# A minibinder against deoxycytidine triphosphate deaminase

The binder covers a patch of loops and strand where a tryptophan and a tyrosine lie among charged side chains. This surface belongs to deoxycytidine triphosphate deaminase from leotiomyceta, possibly a single domain of it. All structures and binding outcomes here come from prediction, and none from an assay.

Target sequence: MTLPGHALVSRKIINGLVSPSLQVQLFGVDLTLERVLTWTSAGTVDLDNSPPPTNLPPGSYLVEFNETVSVPLDVMGQLFVRSSLFRSGALLSAGVMDAGYTGAVGAMLQVVNPAGLRVYWEARLGQFVFHQMSEPVEGYDGVYQGSTRVG

Starting binder, 66 residues: SLEEFFEKAREIFKTKARALREKLRSEGYEDLLIRITEKRKGNTLTRTAIFENDEEEITFTFTFVA

The predicted pose of the binder on its target:
Amino acid sequence: MTLPGHALVSRKIINGLVSPSLQVQLFGVDLTLERVLTWTSAGTVDLDNSPPPTNLPPGSYLVEFNETVSVPLDVMGQLFVRSSLFRSGALLSAGVMDAGYTGAVGAMLQVVNPAGLRVYWEARLGQFVFHQMSEPVEGYDGVYQGSTRVG
Amino acid sequence: SLEEFFEKAREIFKTKARALREKLRSEGYEDLLIRITEKRKGNTLTRTAIFENDEEEITFTFTFVA
């Protein structure tokens, strides 16, 4: 069962929203860009219909979001790219958001558009969708538990 | 700890950057978009907000020393 976006906030599964009125959707919550990371440096993208800005060259980037998560033991999450981003020739890839994980959220941004992609601070790049599992599981116990930063 | 200091510094920076974004919007700057960069060296954290459009580039740099 997919949890509605308001439940993700009211149950404190997703925290640190920048603008709840813009981010809370029917089926999930939009995540906002904090930093673009490479092994060397970055820019930002605005996806809110602003004029095209200066751009990231084609390539792969790690993005860090402003929001953090605290995932219940009976819930798992998925991050989906927003349509405005994939229509601009970019992909957003993330792993499963494990039950029991608490911490920072990151994803890989792949700029496929040969003309590049303009990104801006706090732009909404993706939507987090969470699903109720049929039973609770033992929680995430990996090395990133409690992390405040992606990179 | 140093990590706690830097997390507080990042929150201070975000608050200031948001306020500056609103101030610039109220002053009539249109379609300004923000890029954020961060550099960490020892006990020093430097974050820069770059507000830009096709005609303007306005840069603010904040340095935090633990």

The binder meets the target with a helix and two strands. Each variant is made from the working design, the best so far, and replaces it only if it does better. Residues belong to the binder unless marked as the target's.

## The first strand and the helix

Is Leu33→Asn with Ile36→Val, both in the first strand, harmful or helpful?

Result: Helpful, the prediction says, and this becomes the working design. Leu33 lies against target Arg118 and Tyr120, while Asn33 keeps only Tyr120. Val36, like isoleucine, touches target Trp121. The binder shifts, bringing Phe13 onto that tryptophan and moving Glu52's hydrogen bond from target Thr54 to Tyr120. The smaller valine may allow closer seating, but neither change is tested alone.

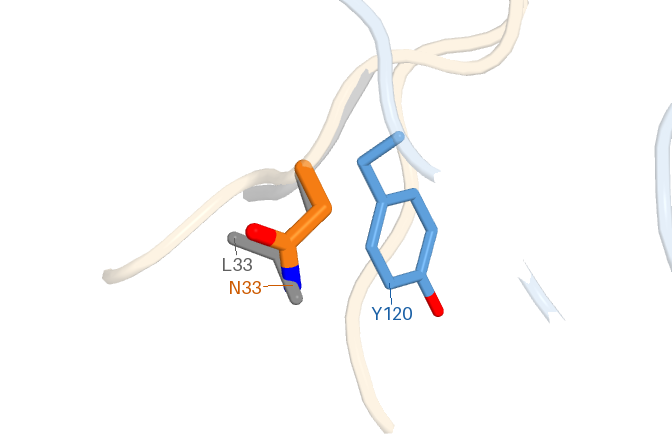
Leu33→Asn beside target Tyr120, with the old binder laid onto the new pose, the old side chain gray, the new one orange and the target blue. In every panel, a dashed line is a polar contact in that particular model; only those that persist from model to model count as bonds in the text.

With Lys14→Gln in the helix and Glu38→Phe in the first strand, is binding less or more avid?

Result: Far less avid, as modelled, with no reliable placement. In the working design, Lys14 rests against target Glu34 and Trp121 and hydrogen-bonds to target Asn66, while Glu38 forms a salt bridge with target Arg35. Losing either charge could be responsible.

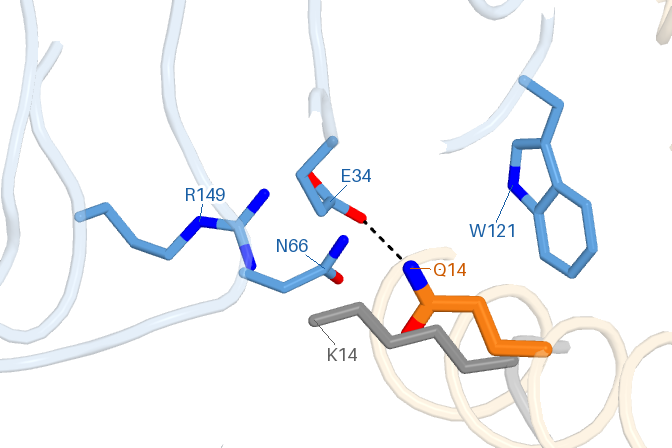
Lys14→Gln with target Glu34, Asn66, Trp121 and Arg149.

What's the verdict on Ile34→His with Arg40→Gln, along the first strand?

Result: Unfavourable, with weaker predicted binding. His34 keeps both the backbone hydrogen bond and the contact with target Trp121. Gln40 gives up arginine's light touch on target Leu47 and Asp48, and Glu7 loses its salt bridge to target Arg149. Histidine may suit the strand less than a branched, nonpolar residue.

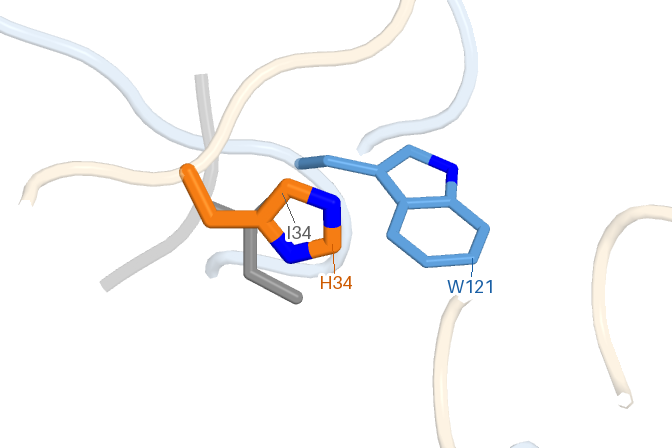
Ile34→His beside target Trp121.

Is Ala17→Lys in the helix, with Arg40→Asp, harmful or helpful?

Result: Very harmful, apparently: the model cannot settle on a complex. Ala17 sits against target Trp121, where lysine may not fit, and Asp40 would put a negative charge near target Asp48.

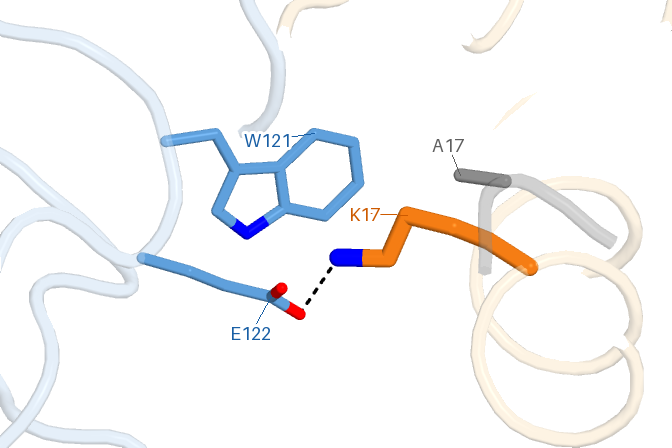
Ala17→Lys with target Trp121 and Glu122.

Does Asn33→Trp with Val36→Leu bind less or more avidly than the working design?

Result: Much less avidly, by prediction. Position 33 still touches target Tyr120, and position 36 target Trp121, but the binder moves and Glu7 comes away from target Arg149. The added bulk may disturb the seating.

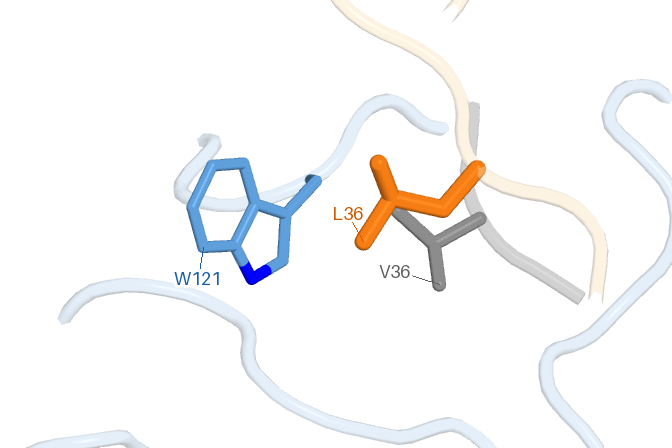
Val36→Leu beside target Trp121.

## The charged side chains

What's the verdict on Lys14→Tyr with Arg21→Glu, both in the helix?

Result: Strongly unfavourable for predicted binding, with no dependable pose. Arg21 forms a salt bridge with target Glu122, which glutamate would probably repel. Tyrosine also replaces the flexible, charged Lys14 with a rigid ring.

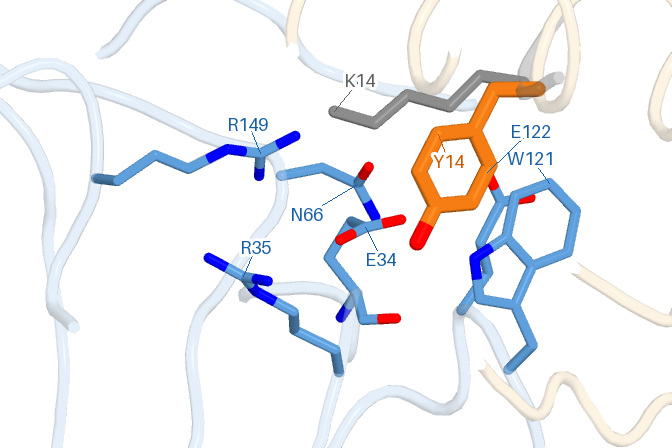
Lys14→Tyr, laid onto the earlier design's pose, with target Glu34, Arg35, Asn66, Trp121, Glu122 and Arg149.

Is Glu38→Leu, with Arg47→Gln in the second strand, harmful or helpful?

Result: Harmful, according to the model. Leu38 trades the salt bridge to target Arg35 for contact with target Pro51. Gln47 loses arginine's salt bridge to target Glu34. The binder shifts, and Lys14 leaves target Asn66. The new nonpolar contact seems a poor substitute for paired charges.

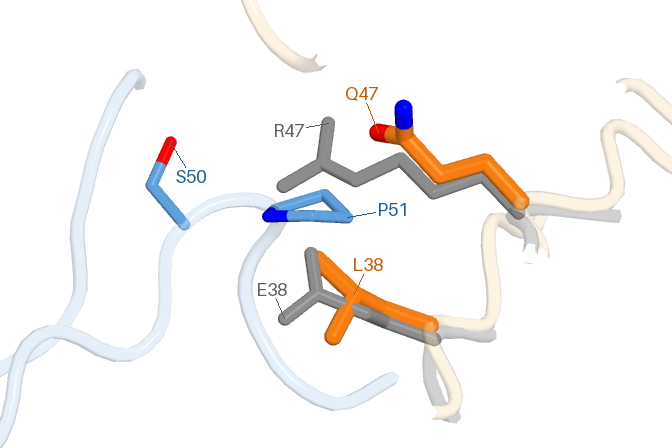
Glu38→Leu and Arg47→Gln with target Ser50 and Pro51, the old binder laid onto the new pose.

Does Lys14→Ile with Arg40→Lys bind less or more avidly?

Result: Far less avidly, it is predicted, and the binder's position becomes uncertain. Position 40 stays positive, so suspicion falls more on isoleucine, whose side chain cannot supply Lys14's hydrogen bond to target Asn66.

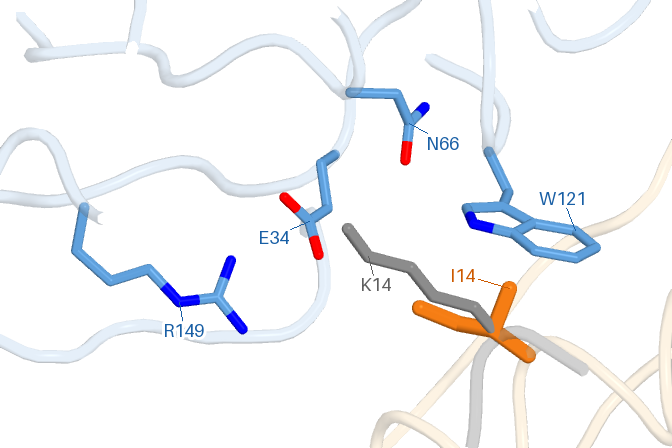
Lys14→Ile with target Glu34, Asn66, Trp121 and Arg149.

## The strands and the helix around target Tyr120 and Trp121

What's the verdict on Ile34→Val with Arg35→Ala, neighbours in the first strand?

Result: Very favourable: predicted binding improves greatly, and the working design takes both changes. Val34 preserves the backbone bond and contact with target Trp121. The binder's Arg35 lies against target Pro53, Thr54 and Tyr120, whereas alanine touches only Thr54. Arg40 gains a salt bridge with target Asp48. Trimming may help the strand settle, or relieve repulsion from nearby target Arg118, though the changes' separate shares are unknown.

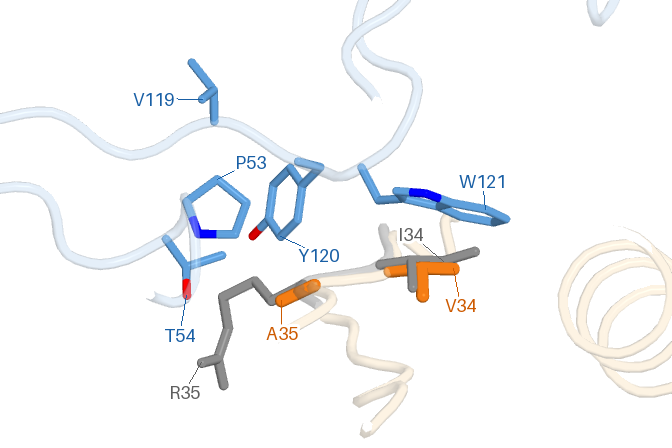
Arg35→Ala and Ile34→Val with target Pro53, Thr54, Val119, Tyr120 and Trp121.

Is Lys14→Leu, with Glu52→Ser in the second strand, harmful or helpful?

Result: Severely harmful in the model, which finds no convincing complex. Glu52 forms a salt bridge with target Arg118 and a hydrogen bond with target Tyr120. Serine is uncharged and probably too short to stand in, and leucine lacks Lys14's polar tip.

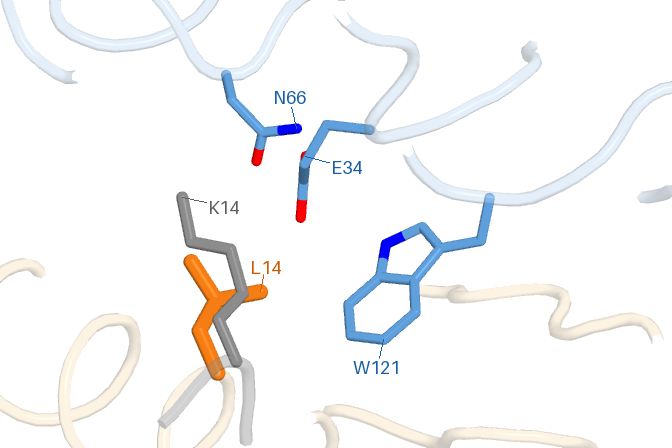
Lys14→Leu with target Glu34, Asn66 and Trp121.

Does Glu7→Thr with Arg18→Val, both in the helix, bind less or more avidly?

Result: Much less avidly, as computed. Thr7 loses the salt bridge to target Arg149. Val18 still touches target Trp121 but lacks arginine's bonds to target Asn66 and Glu122. Nonpolar contact alone seems insufficient here.

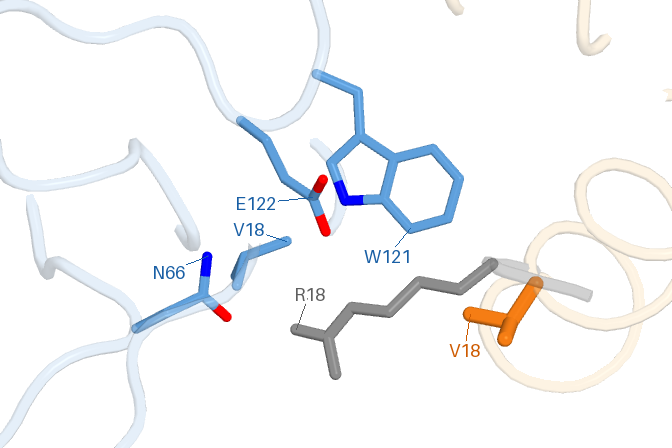
Arg18→Val with target Val18, Asn66, Trp121 and Glu122.

What's the verdict on Lys14→Met with Arg18→Ile?

Result: Very unfavourable, with much weaker predicted binding and no trustworthy placement. Both new side chains could plausibly rest against target Trp121, but neither can replace the old hydrogen bonds to target Asn66 or pair with the neighbouring glutamates.

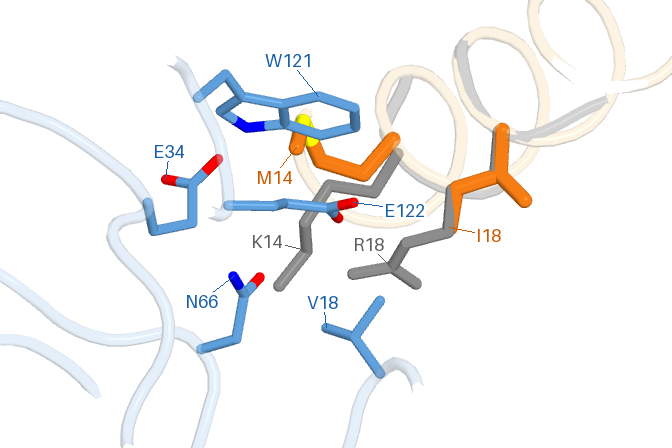
Arg18→Ile and Lys14→Met, laid onto the earlier design's pose, with target Val18, Glu34, Asn66, Trp121 and Glu122.

## Across the patch, from target Asp48 to Arg149

Is Ala35→Ile with Glu38→Lys harmful or helpful?

Result: Harmful, the model suggests. Ile35 touches target Tyr120 as well as Thr54. Lys38 abandons the salt bridge to target Arg35 and the backbone bond to target Ser50, bonding instead to the backbone of target Asp48. The binder shifts, perhaps because of the reversed charge, and Lys14 loses target Asn66.

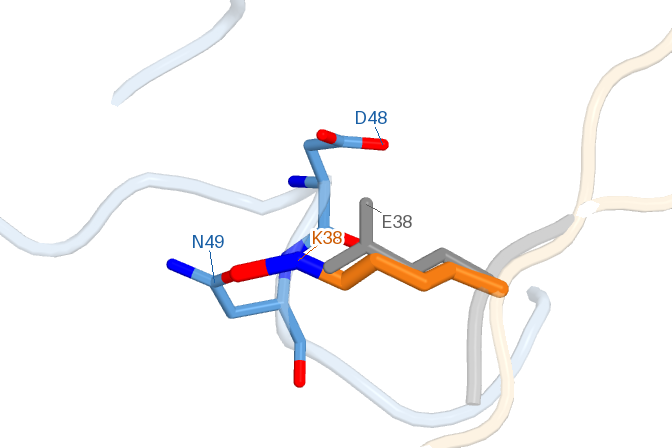
Glu38→Lys with target Asp48 and Asn49, the old binder laid onto the new pose.

Does Glu7→Gln with Arg21→Gln bind less or more avidly?

Result: Less avidly, in the prediction. The salt bridges to target Arg149 and Glu122 vanish: Gln7 only grazes the target, and Gln21 makes no lasting contact. These positions seem to need charge as well as polarity.

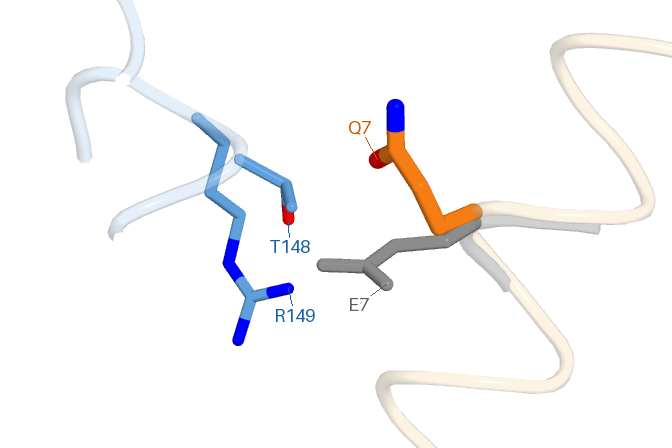
Glu7→Gln with target Thr148 and Arg149.

What's the verdict on Asn33→Tyr with Val36→Trp?

Result: Strongly unfavourable, with far weaker modelled binding. Tyr33 stays against target Tyr120. Trp36 keeps target Trp121, reaches target Glu34 and Arg35, and hydrogen-bonds to that glutamate's backbone. However, Arg18 loses target Asn66 and Arg40 loses target Leu47. The larger side chains may gain contacts at the expense of the overall fit.

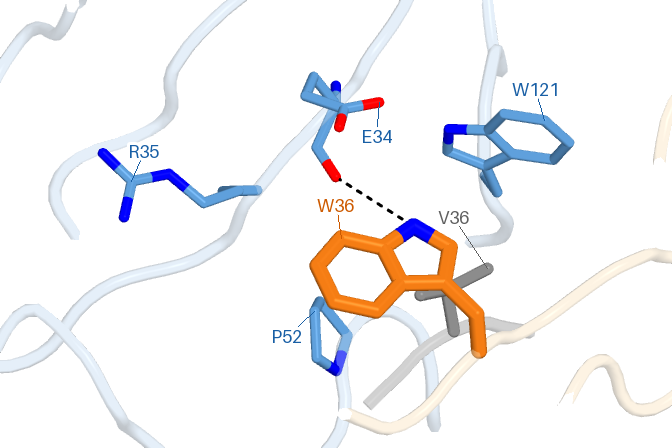
Val36→Trp with target Glu34, Arg35, Pro52 and Trp121.

Is Arg21→Trp with Arg40→Ala harmful or helpful?

Result: Very harmful, by prediction, leaving no well-defined complex. The changes remove the charges that pair with target Glu122 and Asp48, along with the long side chain resting against target Leu47. Either loss could matter.

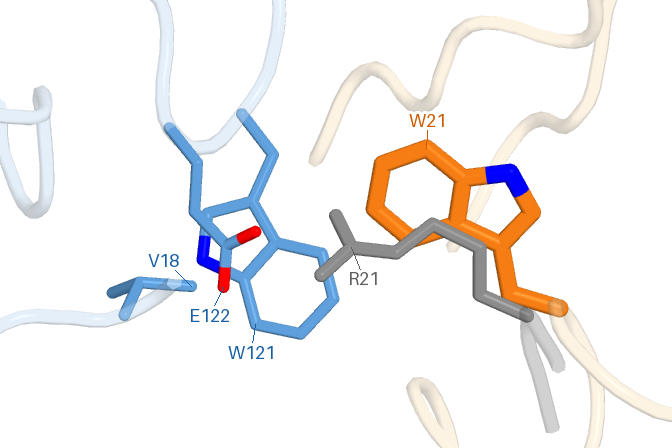
Arg21→Trp with target Val18, Trp121 and Glu122.

## The whole interface

The best design carries Leu33→Asn, Ile34→Val, Arg35→Ala and Ile36→Val. It is predicted to bind far better than the start, with a confidently modelled interface.

Final sequence: SLEEFFEKAREIFKTKARALREKLRSEGYEDLNVAVTEKRKGNTLTRTAIFENDEEEITFTFTFVA

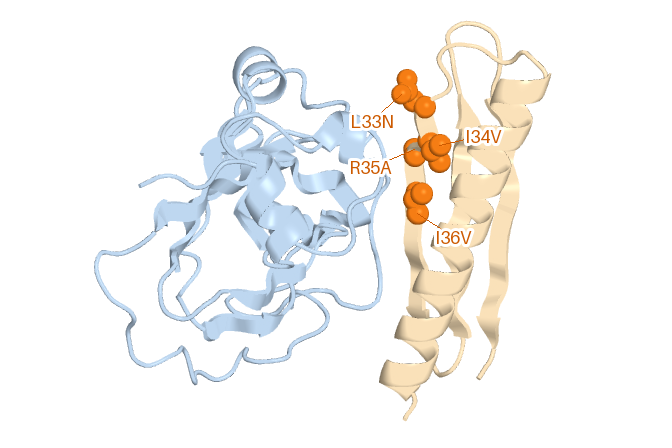
The final complex, with the target pale blue, the binder pale orange and the side chains that differ from the start as orange spheres.

Because changes come in pairs, advice on any single position is an inference. The predictions favour a compact first strand, with Asn33 against target Tyr120, alanine at 35, and valines at 34 and 36. Those valines join Phe13 and Ala17 around target Trp121, to which Val34 also makes a backbone hydrogen bond.

Around that centre, they favour long, charged side chains. Lys14 and Arg18 lie along target Trp121 and bond to target Asn66, and every variant replacing Lys14 loses a reliable pose. Arg18 and Arg21 pair with target Glu122, Arg40 with target Asp48, and Arg47 with target Glu34. Glutamates at 7, 38 and 52 meet target Arg149, Arg35 and Arg118, respectively.

What to avoid, on these predictions, is extra bulk at positions 33 to 36 or at 17, and neutralising or reversing the paired charges, even when the replacement makes new contacts.